Interviewer: The target is a Cro/CI family transcriptional regulator from Acinetobacter, with this sequence: MSTSQIDEVVSYFGSQRKTATALDITQPTVNHMVSTGQVSVKSALIIQKRTNGKFKALDLCPELKNYFTELTVA

The starting binder is an antibody Fv, its heavy chain (HC) and light chain (LC) each numbered sequentially: VH: QVQLVQSGAEVKKPGASVKVSCKGSGYTFTDYNIHWVRQAPGQRLEWIGEINPDFVIPKYNQKFKGRVTLTVDISASTAYMELSSLRSEDTAVYYCARVNYFGYGRLDIWGQGTLVTVSS VL: DVVMTQSPLSLPVTPGEPASISCRSSQSLLSSSYSNYFNWYLQKPGQSPQLLIYGVSNRASGVPDRFSGSGSGTDFTLKISRVEAEDVGVYYCMQLRFYRSTFGQGTKVEIK

Here is the predicted structure of the unmutated complex.
Amino acid sequence: MSTSQIDEVVSYFGSQRKTATALDITQPTVNHMVSTGQVSVKSALIIQKRTNGKFKALDLCPELKNYFTELTVA
Amino acid sequence: QVQLVQSGAEVKKPGASVKVSCKGSGYTFTDYNIHWVRQAPGQRLEWIGEINPDFVIPKYNQKFKGRVTLTVDISASTAYMELSSLRSEDTAVYYCARVNYFGYGRLDIWGQGTLVTVSS
Amino acid sequence: DVVMTQSPLSLPVTPGEPASISCRSSQSLLSSSYSNYFNWYLQKPGQSPQLLIYGVSNRASGVPDRFSGSGSGTDFTLKISRVEAEDVGVYYCMQLRFYRSTFGQGTKVEIK
Repeated sequence: MSTSQIDEVVSYFGSQRKTATALDITQPTVNHMVSTGQVSVKSALIIQKRTNGKFKALDLCPELKNYFTELTVA
Repeated sequence: QVQLVQSGAEVKKPGASVKVSCKGSGYTFTDYNIHWVRQAPGQRLEWIGEINPDFVIPKYNQKFKGRVTLTVDISASTAYMELSSLRSEDTAVYYCARVNYFGYGRLDIWGQGTLVTVSS
Repeated sequence: DVVMTQSPLSLPVTPGEPASISCRSSQSLLSSSYSNYFNWYLQKPGQSPQLLIYGVSNRASGVPDRFSGSGSGTDFTLKISRVEAEDVGVYYCMQLRFYRSTFGQGTKVEIK
């Protein structure tokens, strides 16, 4: 099984529960991202902010590339 | 100017603890993570851990698990690394470094280093 | 952990000549979209490390253009087009993509 970006985020925070706490989201939301490999735009931006940019929203949610010219990534 | 200034050299006995400080100035302290890295005499650089000062989320090298504690005092723009149960092999220069993740990730500013000597 | 392997470990050079240092990672540093969090640092004698190259090929502020970086995936190279006396020291590659950041062994560059 290949390692997804969200799996790396969970490892960064230590567990799904710690990830949920650190991102101020529910653990079922974290589990949904892990099980599907899908990260919403909102979750991607939260992760980028709460990791001081270690994980990029554009990497977590590739669909943001459709709006690349309209977004500034810090 | 952006800088990190560390506390002075320490001499400790085995079994003691040491707490090294790292004061950031010239930038918004909470916008950047802080890495801690050490270098034993004649050895390569070794990563100790990382802390996000905004949300106080420490990450540790498992080699040091249970012995290292990373903390911050945001009001003082200062990060701390405490290493407990010191051993002679912990003798090293300890560095803090600012992690810049805007664009590509990198350690763009380094402290001057703090020599910790553990004499047996 | 990702092991970073540098070659050579010792590099005696003549001022004015080119130099090249290789770094290989045990795992690909390529992300899905944008990032190799791969860097080069120089530690001059008696000094803290300083950033030279970030994101594989971007020179840090104040770094002369005689330094260049290249590579992708697992294989990375630092080149110095014309070595100067002030370039002596230990060069480290580093990755900070994965949970645990890791450094190469270092390459000691010295004037022969």

Where does it sit?

Designer: Mainly against the target helix bearing Glu8, Tyr12 and Phe13, and the stretch from Arg50 to Lys56, where another helix runs into a loop. All structures here are computed rather than measured, so every binding effect is a prediction.

Interviewer: How does aspartate in place of HC Tyr101 affect binding?

Designer: Negatively, the prediction says. In CDR-H3, the tyrosine lies against target Asn52, Gly53 and Lys54, hydrogen-bonding to Lys54 and, through its backbone, to Lys56. With aspartate, no reliable pose emerges. A short acid probably cannot replace the ring's broad surface, even near lysines.

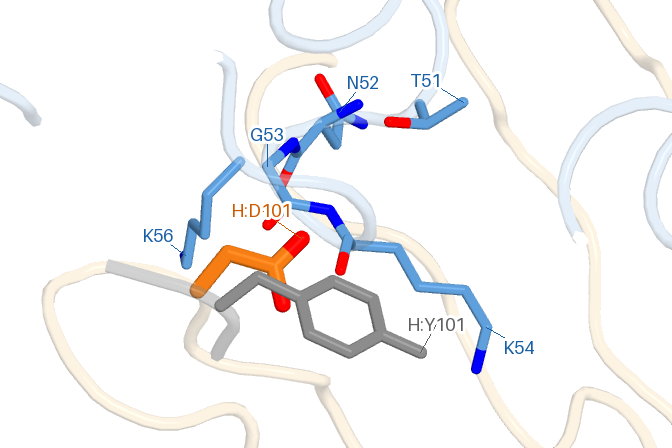
Aspartate (orange) in place of HC Tyr101 (gray), overlaid on the earlier pose, with target Asn52, Gly53 and Lys54 in blue. Only one of the repeated predictions is pictured each time, with dashes for its possible hydrogen bonds; the discussion ignores those that don't recur across predictions.

Interviewer: Is the variant with valine in place of HC Phe102 predicted to bind more strongly?

Designer: No, it appears weaker. This CDR-H3 phenylalanine only grazes target Lys56, yet the variant cannot be placed confidently. The contacts don't explain that; perhaps the ring supports the loop's shape.

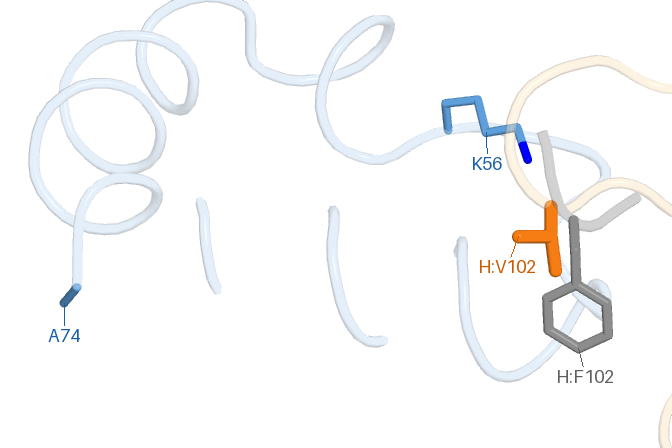
Valine in place of HC Phe102, with target Lys56 and Ala74.

Interviewer: Take leucine in place of HC Asn33, tyrosine in place of HC Asn52, valine in place of LC Ser31 and phenylalanine in place of LC Tyr34. Should that set go into affinity maturation?

Designer: No; it is predicted to undermine binding. Originally, HC Asn33 hydrogen-bonds to target Tyr12 and Asn52, and HC Asn52 to target Asn52 and the Arg50 backbone. LC Tyr34 rests against target Leu58 and Lys65, while LC Ser31 has no lasting contact. The variant's pose is uncertain, and no single edit can be blamed.

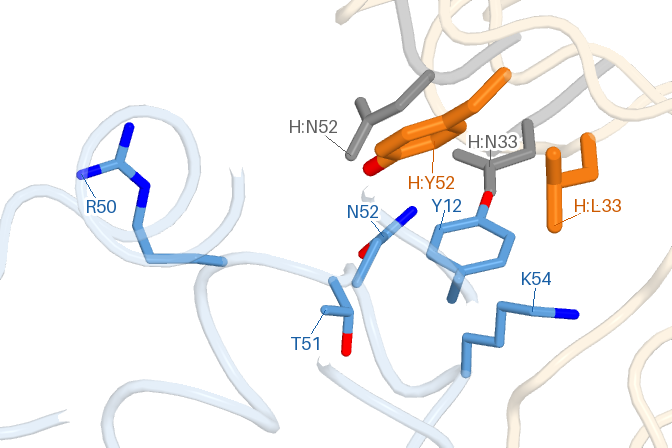
Tyrosine in place of HC Asn52 and leucine in place of HC Asn33, with target Tyr12, Arg50 and Asn52.

Interviewer: Does aspartate in place of HC Phe55 make it bind better?

Designer: No, computed binding is worse. The CDR-H2 ring leans on target Arg50, and aspartate leaves no dependable pose. An acid beside arginine sounds attractive, but this spot seems to need nonpolar packing.

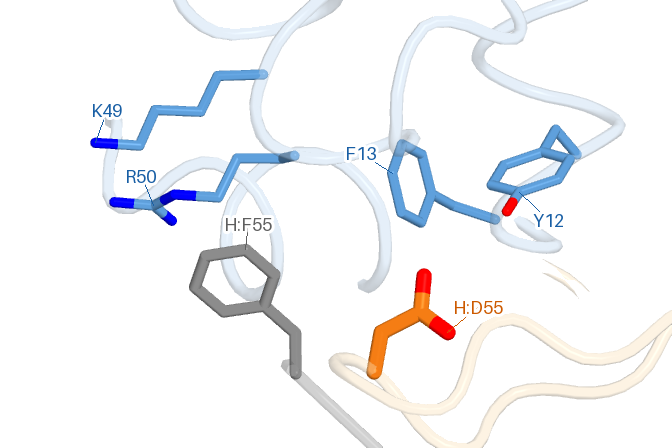
Aspartate in place of HC Phe55, with target Phe13 and Arg50.

Interviewer: Does histidine in place of HC Tyr101 count as a gain of binding?

Designer: No, as a predicted loss. Its placement is unresolved, where tyrosine covers the target loop from Asn52 to Lys54. Histidine is aromatic but, like aspartate, smaller and more polar, which suggests tyrosine's reach and surface matter.

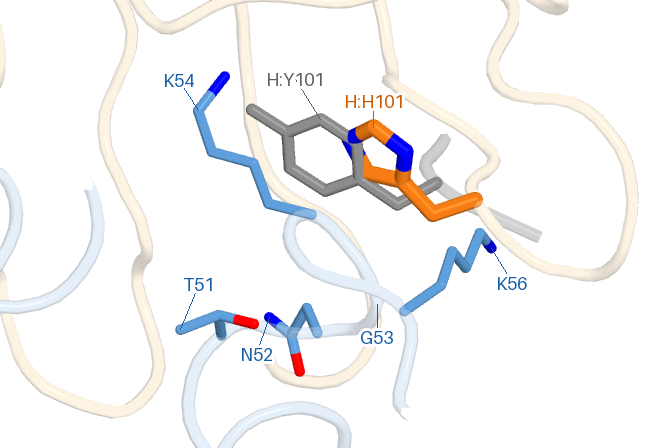
Histidine in place of HC Tyr101, with target Asn52, Gly53 and Lys54.

Interviewer: With histidine in place of HC Tyr32, does the antibody hold on more tightly?

Designer: Seemingly yes, as modelled. Either CDR-H1 residue only brushes target Asn52, so the effect may be indirect. HC Glu50 gains a salt bridge to target Lys54, and hydrogen bonds form from HC Lys59 to the target Ser11 backbone and from LC Arg97 to target Gln5. HC Gly103 loses its backbone bond to target Lys56. This variant replaces the starting design as the template, the one that receives edits.

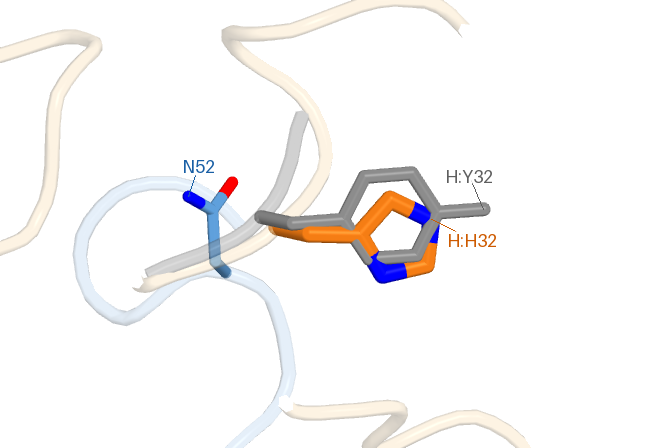
Histidine in place of HC Tyr32, with target Asn52.

Interviewer: How would you describe the impact of serine in place of HC Asn52?

Designer: Strongly negative, by prediction. The CDR-H2 asparagine's amide bridges the target's Arg50 backbone and Asn52. Serine gives no trustworthy pose, plausibly because its short hydroxyl side chain cannot span both partners.

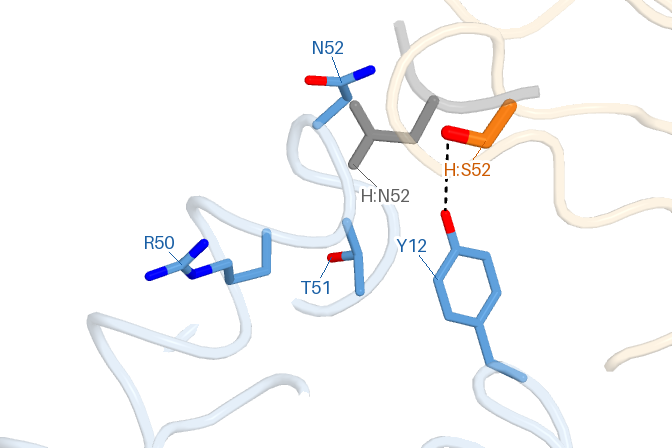
Serine in place of HC Asn52, with target Arg50 and Asn52.

Interviewer: Is glutamate in place of HC Phe55 expected to strengthen binding?

Designer: No, it is expected to weaken it greatly. The ring that meets target Arg50 is gone, and the pose becomes uncertain. Both acids fare badly, so the trouble is probably charge rather than reach.

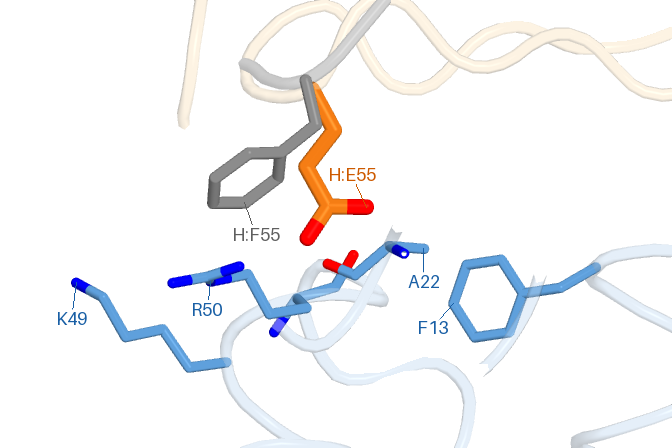
Glutamate in place of HC Phe55, overlaid on the earlier pose, with target Phe13, Ala22 and Arg50.

Interviewer: Should valine in place of HC Ile57 be carried forward?

Designer: It's optional; predicted binding is about the same. Both branched side chains reach from CDR-H2 to target Phe13, so isoleucine's extra carbon looks dispensable. The template keeps isoleucine.

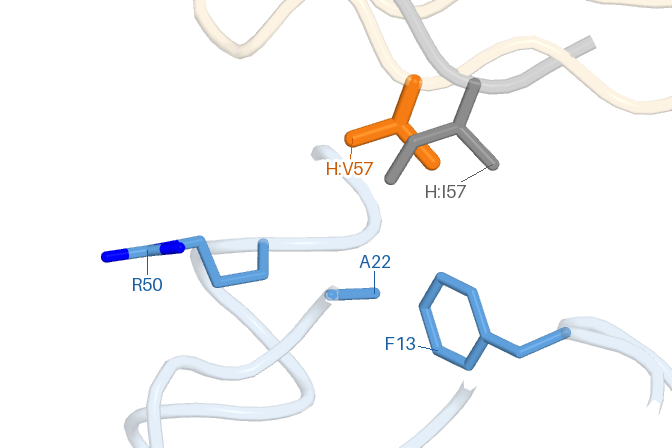
Valine in place of HC Ile57, with target Phe13.

Interviewer: Does serine in place of LC Tyr37 improve binding?

Designer: No, modelled binding drops. This CDR-L1 tyrosine lies along target Lys54 and hydrogen-bonds to its backbone. The variant has no convincing pose; serine keeps a hydroxyl but presumably holds it too far away.

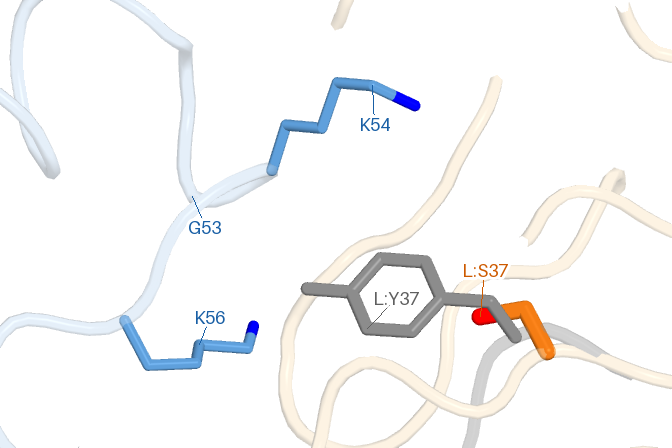
Serine in place of LC Tyr37, with target Gly53, Lys54 and Lys56.

Interviewer: Is tyrosine in place of HC Asn52, on its own, a gain-of-binding variant?

Designer: No, it is predicted to lose binding. Asparagine bonds to target Arg50 and Asn52, whereas tyrosine leaves the complex poorly defined. With both smaller and larger replacements faring worse, the amide's fit appears specific.

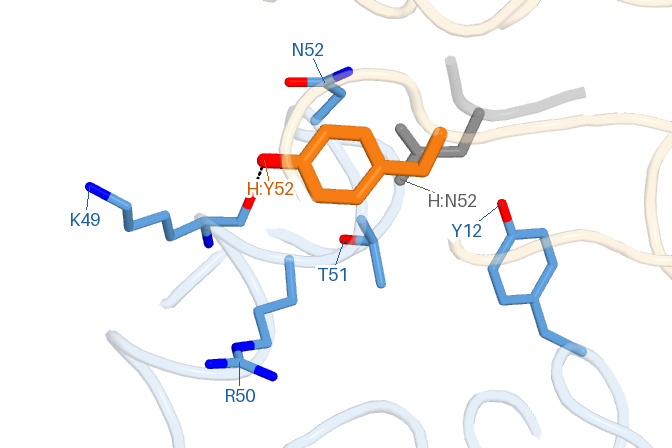
Tyrosine in place of HC Asn52, with target Tyr12, Arg50 and Asn52.

Interviewer: Does valine in place of HC Phe55 tighten the grip?

Designer: Yes, according to the prediction. Valine still rests on target Arg50, while HC Asp54 gains a salt bridge to that arginine and HC Asn52 a hydrogen bond to target Tyr12. A compact nonpolar group may let its neighbours settle closer. Valine joins the template.

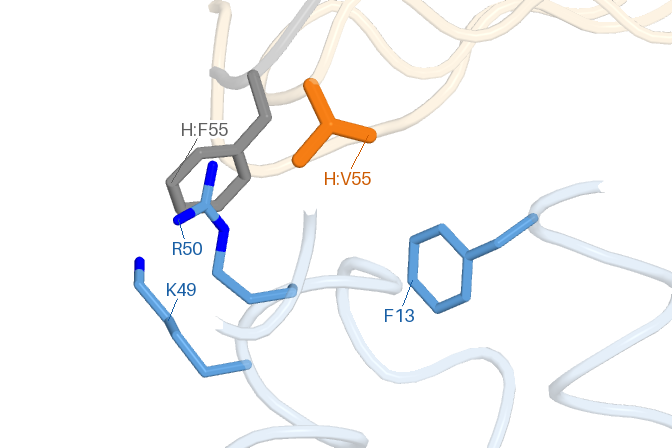
Valine in place of HC Phe55, with target Phe13 and Arg50.

Interviewer: What is the impact of lysine in place of HC Asp54?

Designer: Positive, as computed. This CDR-H2 position gives up its salt bridge, but lysine lies against target Arg50 and Asn52 and hydrogen-bonds to the target's Asn52 and Lys49 backbone. Its long hydrocarbon stem and terminal amine apparently offer more than the charge pair does. The template takes the lysine.

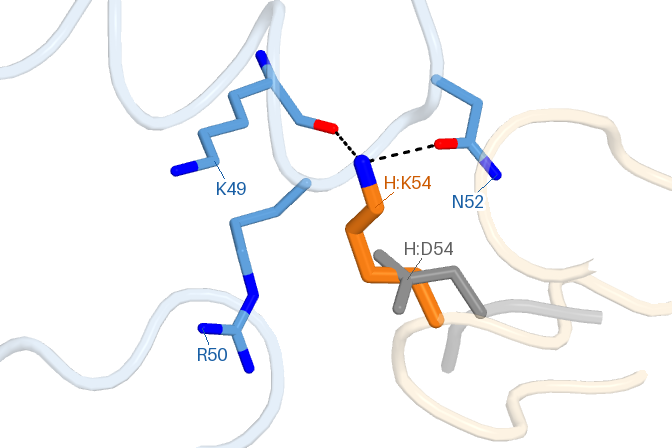
Lysine in place of HC Asp54, with target Lys49, Arg50 and Asn52.

Interviewer: Is the variant with leucine in place of HC Val55 predicted to bind more strongly?

Designer: No, it appears to bind more weakly. Valine touches target Ala22 and Arg50; leucine touches Phe13 and Arg50. Contacts appear elsewhere, including HC Ile57 with target Tyr12 and LC Ser31 with target Asp59. But HC Lys54 comes off target Arg50, and hydrogen bonds vanish from HC Asn33 to target Tyr12 and LC Tyr34 to target Glu8. Like phenylalanine, leucine may be bulky enough to displace its neighbours. Valine stays.

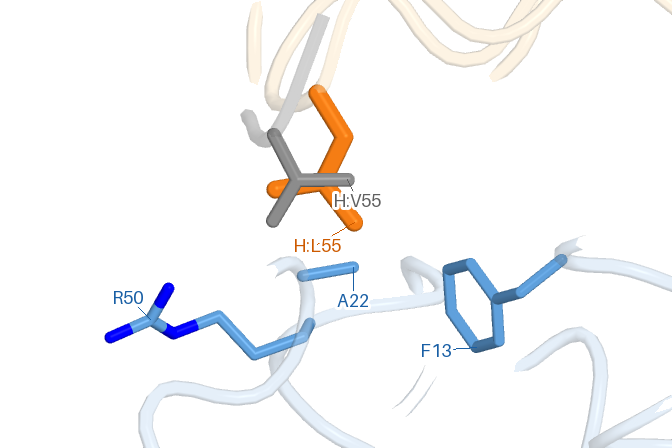
Leucine in place of HC Val55, with target Phe13, Ala22 and Arg50.

Interviewer: On HC, take aspartate in place of Asn33, isoleucine in place of Val56, valine in place of Ile57 and isoleucine in place of Pro58. Should these be kept?

Designer: Yes; together they are predicted to boost binding, and they enter the template. HC Asp33 keeps the hydrogen bond to target Asn52 but drops the one to Tyr12, while HC Val57 meets target Tyr12 as well as Phe13. HC positions 56 and 58 make no persistent contact before or after, and HC Glu50 loses its salt bridge to target Lys54. These contacts don't clearly explain the gain, and no single edit earns the credit; valine alone looks neutral on an earlier template.

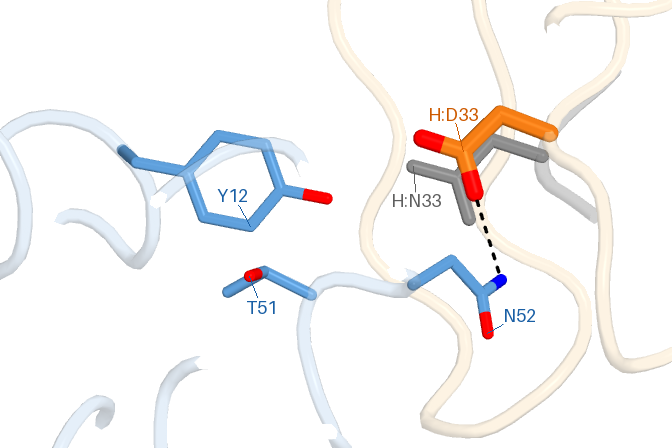
Aspartate in place of HC Asn33, with target Tyr12 and Asn52.

Interviewer: Which design comes out best overall?

Designer: The one with HC His32, Asp33, Lys54, Val55, Ile56, Val57 and Ile58, and an unchanged LC. Its interface is confidently modelled, and its predicted binding is far better than the starting design's: VH: QVQLVQSGAEVKKPGASVKVSCKGSGYTFTDHDIHWVRQAPGQRLEWIGEINPKVIVIKYNQKFKGRVTLTVDISASTAYMELSSLRSEDTAVYYCARVNYFGYGRLDIWGQGTLVTVSS VL: DVVMTQSPLSLPVTPGEPASISCRSSQSLLSSSYSNYFNWYLQKPGQSPQLLIYGVSNRASGVPDRFSGSGSGTDFTLKISRVEAEDVGVYYCMQLRFYRSTFGQGTKVEIK

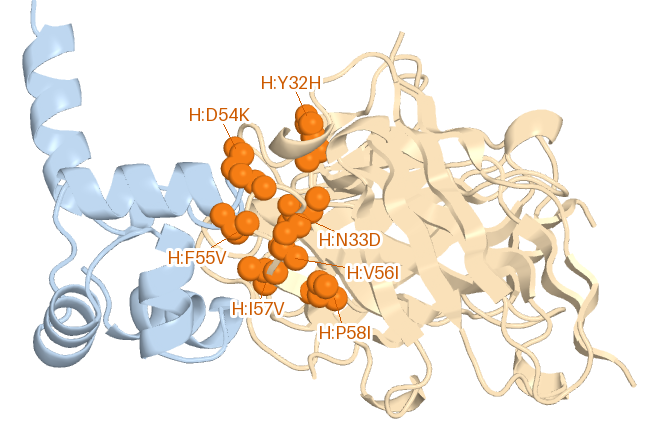
The whole final complex, target pale blue and binder pale orange, with side chains that differ from the start as orange spheres.

Interviewer: So what does this target want from a binder?

Designer: The predictions favor hydrogen-bonding groups around target Asn52 and the nearby backbone, supplied by HC Asp33, Asn52 and Lys54. They favor tyrosines at HC 101 and LC 37 along the target loop, phenylalanine at HC 102, and branched nonpolar residues against the helices: valine at HC 55 for target Arg50, and valine or isoleucine at HC 57 for target Phe13. HC Lys59 against target Tyr12 and LC Arg97 paired with target Glu8 also persist, though no variant tests them. The edits to avoid, as modelled, are acids or larger side chains at HC 55, serine or tyrosine at HC 52, and smaller replacements for those three aromatic residues.